The target is serine acetyltransferase from an unclassified Methylobacterium.

Target sequence: MSSKWVLSWSQMRDGLRADKEHWKRRGISLPQLHRGYHAIVLYRLARLAHECGFKFIGWGIWIFNNIWTKADLPPSSKIGRGLFLPHPIGVVISGAIGCNAYIGMQVGVGGLLKAPERDIGGGPGLPVIGNNVIIEPRVLVLGLVQISDNITINPGSIILNDINQNNQI

Starting nanobody (both chains are numbered sequentially): EVQLVESGGGLVQPGGSLRLSCAASGRTSSIDIMGWFRQAPGQEREFVALIIVGSDVTDYSDSAKGRFTISRDNAKNTVYLQMNSLKPEDTGVYFCAAQTFRGGFRDYWGQGTQVTVSS

Computed backbone of the complex, before any changes:
Amino acid sequence: MSSKWVLSWSQMRDGLRADKEHWKRRGISLPQLHRGYHAIVLYRLARLAHECGFKFIGWGIWIFNNIWTKADLPPSSKIGRGLFLPHPIGVVISGAIGCNAYIGMQVGVGGLLKAPERDIGGGPGLPVIGNNVIIEPRVLVLGLVQISDNITINPGSIILNDINQNNQI
Amino acid sequence: EVQLVESGGGLVQPGGSLRLSCAASGRTSSIDIMGWFRQAPGQEREFVALIIVGSDVTDYSDSAKGRFTISRDNAKNTVYLQMNSLKPEDTGVYFCAAQTFRGGFRDYWGQGTQVTVSS
């Protein structure tokens, strides 16, 4: 019990440090004044509660986050360190995203219409997105989609198939 | 909640055409994706086609590409599947489906309409 919550706390602190570093690299010296940064902090707090077995508290923080920032970042989602989310409005992330991601406004990452579903690492039927990706505004990434590291996805794109450096859009 | 009602199924000869309709009712303004799935007896439900609401983006299964066309009537909240060059392999129950993103991802399904391709 104590070792699990110590690791979860450590992971949250490391995540928040990397988040702040990414925001500063983007030219934002006081990330704590931005609702996008609040969305990230609230997500990581909800995630901590979820991992420590306080799932109702995690859901409560998730609901508050959605009300406050207009982002839908469930604690079950696996979002890596160093997230940059300058405009949280309309963002929905269900699945897995690696480290140092840029996520534009109104980006949707989630499941597609269903029959029984495989889990490729993001949860049943959910996408897996790699490290250092740039997902421009209004992009949708839906279903069992794997996006490789270091990919940039142009605004308004709708992604229904895997993307790697050979077929970038 | 969203309710979906399919219509237009029936018996058709190989090489024939059929047009399926799916009318959505309820909180339809939240629907982001509509599509069609089918299930043959003893088989798993399989994807046929989908359309992204508010854009012209469509996607088709390999078996549907080139023969089937999905379209939408925004005024009536109705999605159509035009099925041409039908084969006996297309026989099954066709289900309309809808998906929302508001408040998380939610799926809605119709009860299905039977399509039979037989001489």

Every structure and binding outcome described here was computed rather than measured.

## Variant 1: Q99V+F101V

In the binder's CDR3, Q99 hydrogen-bonded to the backbone of target G111 and L113 and lay against L112 and L113, while F101 contacted target L140 and L142. Under Q99V+F101V, predicted affinity fell sharply.

The variant could not be placed reliably. Valine's side chain cannot hydrogen-bond and is much smaller than phenylalanine's, so either edit could have been costly.

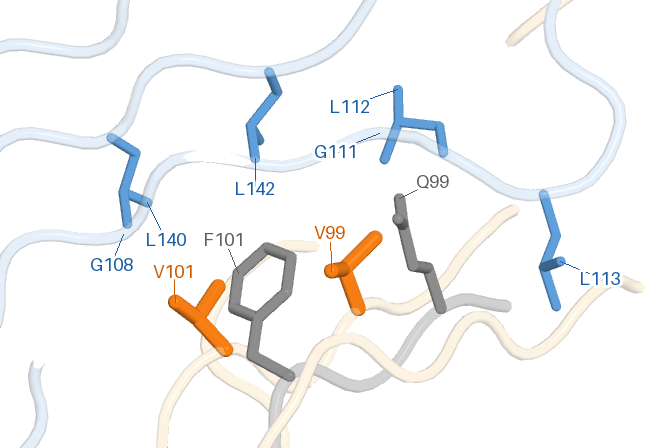
Q99V+F101V near target G111, L113, L140 and L142, with old side chains gray, new ones orange and target residues blue. In every panel, a dashed line is a polar contact in that particular model; the text counts only contacts that most of the models share.

## Variant 2: V57S

V57 in CDR2 rested against target I158. According to the prediction, V57S made the binder worse at holding the target.

Its binding geometry was uncertain, but small, polar serine was probably a poor partner for isoleucine.

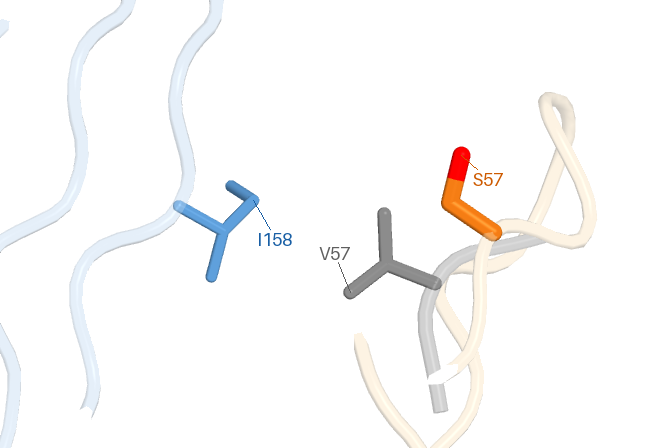
V57S beside target I158.

## Variant 3: I52L

I52, also in CDR2, contacted the same target residue, I158. Introducing I52L brought a decline in predicted binding.

No dependable pose emerged. Leucine matches isoleucine in size but branches farther from the backbone, so shape may have mattered.

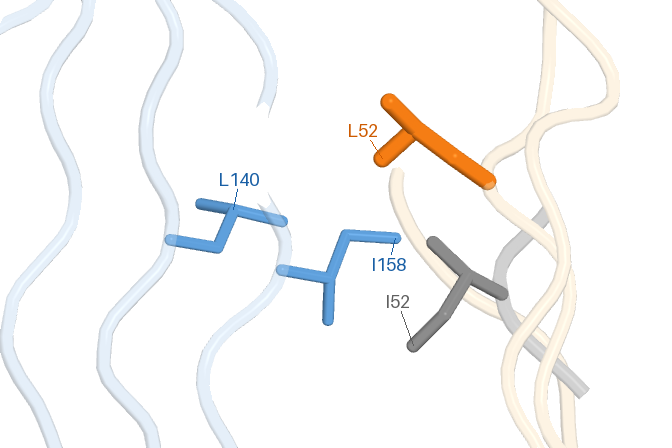
I52L near target L140 and I158.

## Variant 4: G104I+F105Y

In CDR3, G104 grazed target D72, and F105 lay against target V92 and G110. Compared with the parent sequence, G104I+F105Y was predicted to bind less well.

The model did not settle on a placement. Losing glycine's flexibility or adding tyrosine's hydroxyl could each have disturbed the loop.

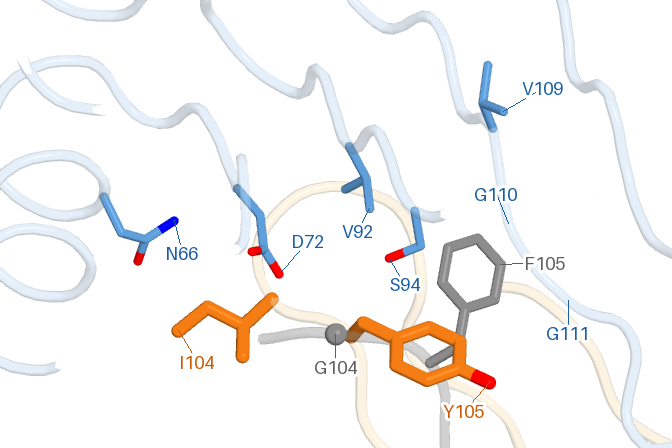
G104I+F105Y near target D72, V92 and G110.

## Variant 5: I33V

I33 in CDR1 made only light contact with target L112 and L142. Following I33V, the binder was expected to bind more tightly, and this variant became the parent sequence.

V33 sat against target L112, although binder D59 lost contact with target L160. Removing one carbon may have let the surfaces fit more closely.

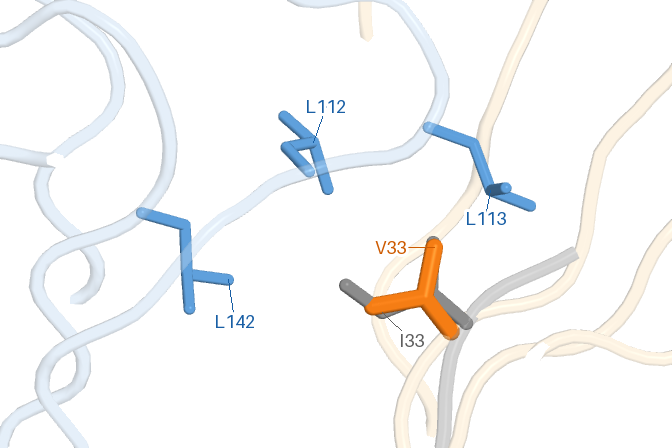
I33V near target L112 and L142.

## Variant 6: F101L+D107E

In CDR3, F101 contacted target L140 and L142, and D107 contacted target L113. Carrying F101L+D107E, the modelled complex appeared more stable than the parent's, and both edits were kept.

L101 moved onto target V92, G108 and G110, while binder F105 left V92 and G110. E107 still met target L113. Leucine may have suited the shallow surface formed by the glycines, though this variant alone could not apportion the credit.

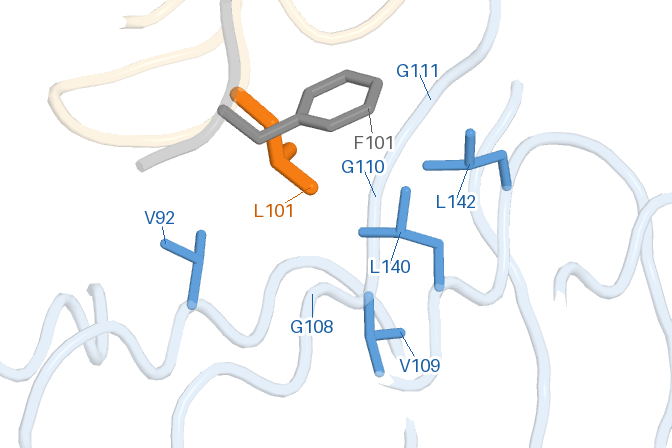
F101L among target V92, G108, G110, L140 and L142.

## Variant 7: L101M+G104N

L101 lay against target V92, G108 and G110, while G104 had no persistent partner. Under L101M+G104N, computed affinity dropped steeply.

M101 traded target V92 for L142, and N104 hydrogen-bonded to target N66. Binder R102 and G103 gained hydrogen bonds to the backbone of target R138 and G90, respectively, and binder V33 reached target L113. However, binder D59 lost its packing against target K114. The new bonds did not ensure a better interface, perhaps because the loop was strained in forming them.

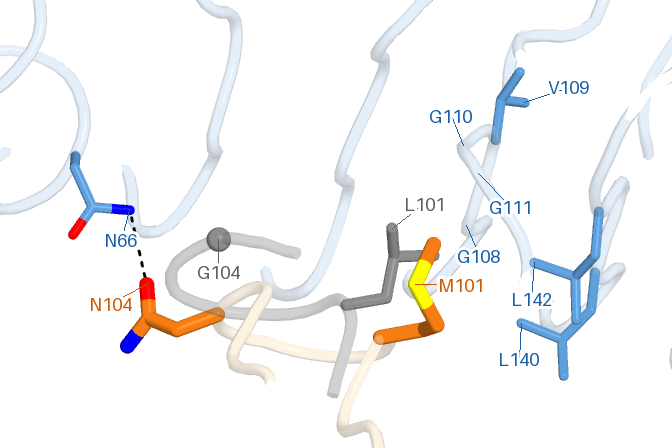
L101M+G104N near target N66, G108, G110 and L142.

## Variant 8: L50V+D59E

In CDR2, L50 contacted target L112 and K114, and D59 lay against K114 and formed a salt bridge with it. The prediction was that L50V+D59E made the binder much worse at holding the target.

The pose shifted. V50 only brushed target L112 and L113, E59 skimmed target L160 and N161, and binder framework residue F47 lost target K114. Shortening one side chain while lengthening the other probably dismantled the site around that lysine, even with the charge preserved.

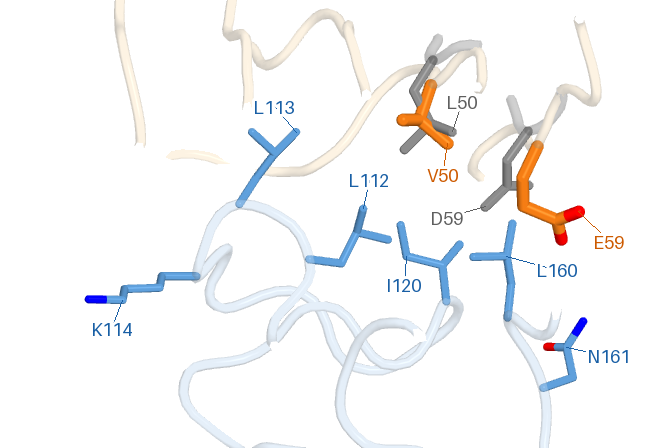
L50V+D59E near target L112, K114, L160 and N161.

## Variant 9: F105Q

F105 in CDR3 no longer had a consistent target contact. Introducing F105Q improved predicted binding, and the edit joined the parent sequence.

Q105 lightly touched target S94. An amide plausibly suited this polar neighbor better than an unengaged aromatic ring did.

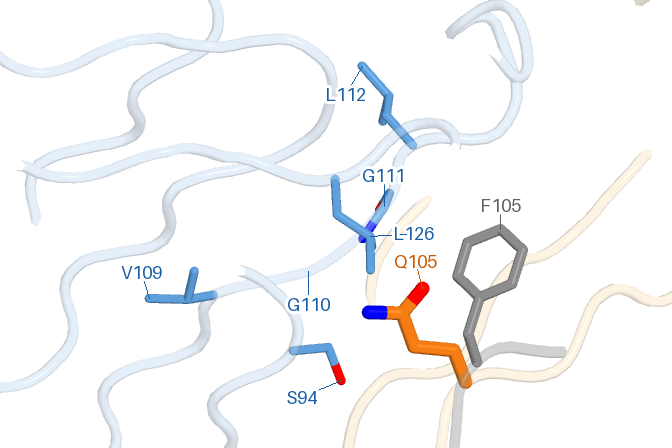
F105Q near target S94.

## Variant 10: L101F

L101 contacted target V92 and G108, and this edit restored the starting residue. Against the parent sequence, the L101F variant's predicted binding was far worse.

F101 met target L142 instead, suggesting that the ring could not occupy leucine's site. This reversal supported a real contribution from the earlier F101L edit.

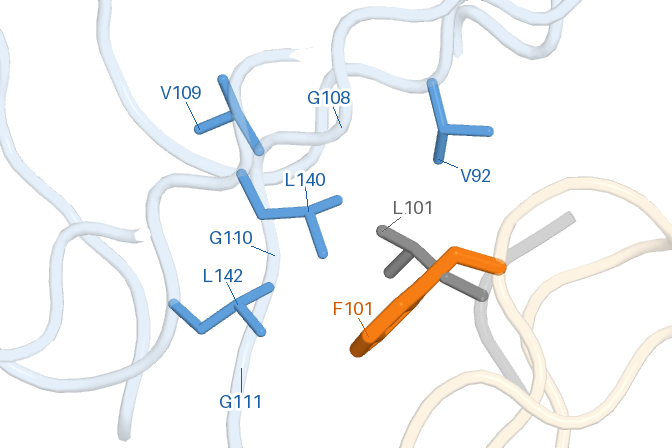
L101F near target V92, G108 and L142.

## Variant 11: L50M

L50 in CDR2 rested against target L112 and K114. Following L50M, the binder was expected to bind less tightly.

M50 kept both partners, so the contacts did not explain the decline. Methionine's greater flexibility may have carried a cost.

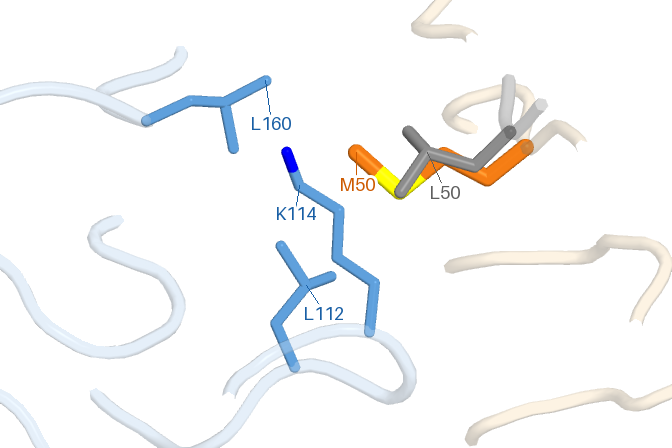
L50M beside target L112 and K114.

## Variant 12: A98Y

A98, at the base of CDR3, made marginal contact with target L113. With A98Y, the modelled complex appeared less stable than the parent's.

Y98 remained just as peripheral, and binder L101 gained target V109. Neither observation accounted for the loss, though the large ring may have crowded the loop's base.

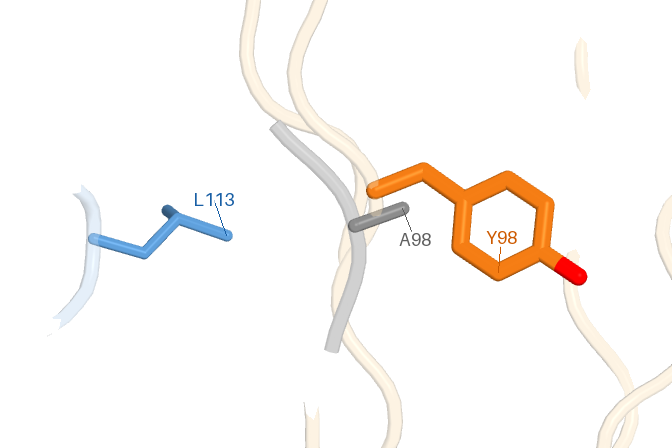
A98Y near target L113.

## Variant 13: Q99N

Q99 in CDR3 hydrogen-bonded to the backbone of target G111 and L113 and leaned on L113. Under Q99N, predicted affinity went down markedly.

N99 still contacted target L113, which binder V33 now reached too, but the hydrogen bonds were gone. The same amide on a side chain one carbon shorter probably could not reach the target's backbone.

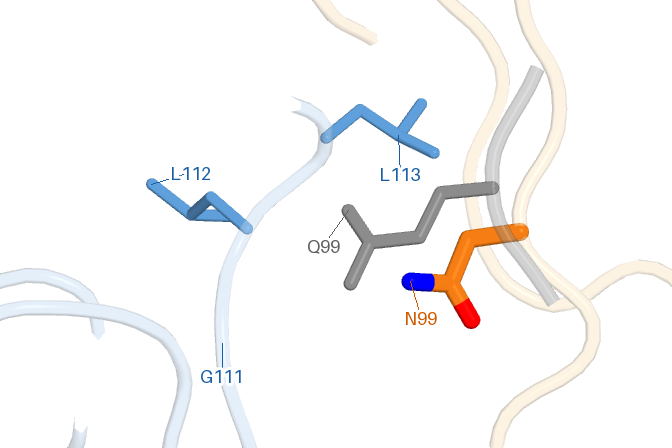
Q99N beside target G111 and L113.

## Variant 14: L50V+Q99D

L50 contacted target L112 and K114, while Q99 hydrogen-bonded to the backbone of target G111 and L113. According to the prediction, L50V+Q99D left the binder far less able to hold the target.

No trustworthy pose was found. Aspartate lacks glutamine's length and hydrogen-bond donor, and valine lacks leucine's reach, so both edits may have contributed.

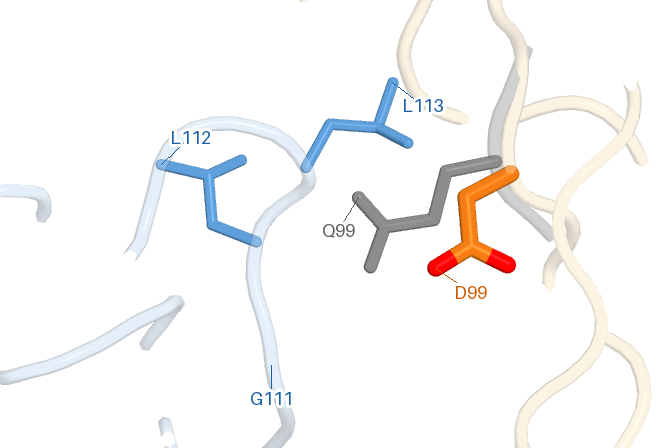
Q99D near target G111 and L113, with the variant laid onto the parent's pose.

## Variant 15: S55D

S55 in CDR2 sat at the fringe of target I158. Introducing S55D weakened predicted binding.

D55 made faint contact with target G156 and I158. The edit probably put a charge near a nonpolar surface without a compensating partner.

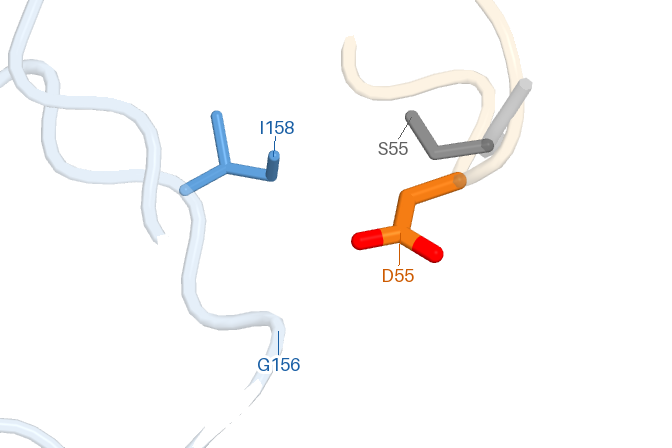
S55D near target G156 and I158.

## Variant 16: G35D+I52V

G35 in CDR1 had no lasting target contact, and I52 in CDR2 lay against target I158. The G35D+I52V variant was predicted to bind better than the parent sequence, and both edits were retained.

D35 brushed target L113, V52 kept target I158, and binder V57 gained target L160. Meanwhile, binder Q99 lost its hydrogen bond to target L113, and binder L101 lost target V92 and G108. These mixed changes did not clearly explain the gain. Valine, unlike leucine, preserves isoleucine's branching near the backbone, which may have helped, but neither edit was tested alone.

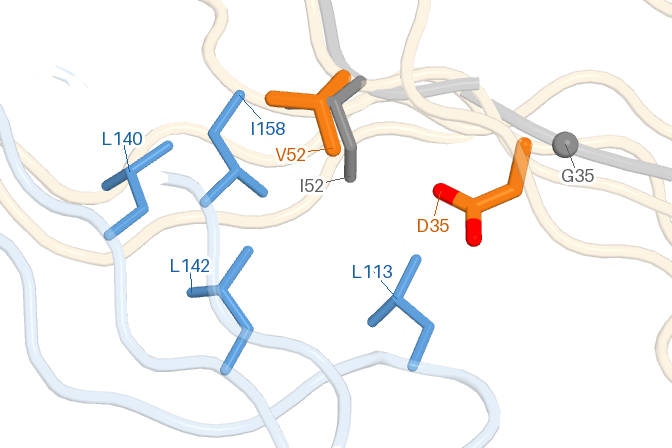
G35D+I52V near target L113 and I158.

## What the target wants

The best design carried I33V+G35D+I52V+F101L+F105Q+D107E and was predicted to bind far better than the starting nanobody, with a confidently modelled interface.

Final sequence: EVQLVESGGGLVQPGGSLRLSCAASGRTSSIDVMDWFRQAPGQEREFVALIVVGSDVTDYSDSAKGRFTISRDNAKNTVYLQMNSLKPEDTGVYFCAAQTLRGGQREYWGQGTQVTVSS

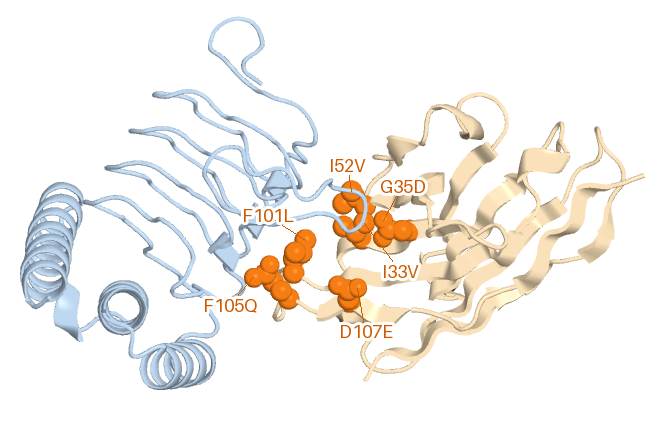
The whole final complex, with the target pale blue, the binder pale orange and side chains that differ from the start as orange spheres.

The predictions favor a binder that encloses the target's G111–K114 loop. In the final model, binder V33 and L50 covered target L112, while binder F37, Q99 and E107 met target L113. Target K114 lay against binder F37, F47 and L50 and formed a salt bridge with binder D59. Glutamine at binder position 99 appears especially valuable, probably because it is long enough to hydrogen-bond to the backbone of target G111.

Against target I158 and L160, the predictions favor compact hydrophobic residues branched near the backbone, as binder V52 and V57 are. In CDR3, they prefer leucine to phenylalanine at 101, although its contacts varied, and glutamine at 105, which ended up touching target V92 and hydrogen-bonding to target S94. Binder R102, never edited, bonded to the backbone of target Q106 and contacted Q106, V107 and L140.

The predictions argue against shortening binder Q99, replacing L50, putting leucine at 52 or serine at 57, and adding bulk at 98 or a negative charge at 55. Replacing binder G104 or D59 also looks risky, though each was changed only alongside another edit. Overall, they favor side chains of well-matched length and shape over extra size or extra contacts.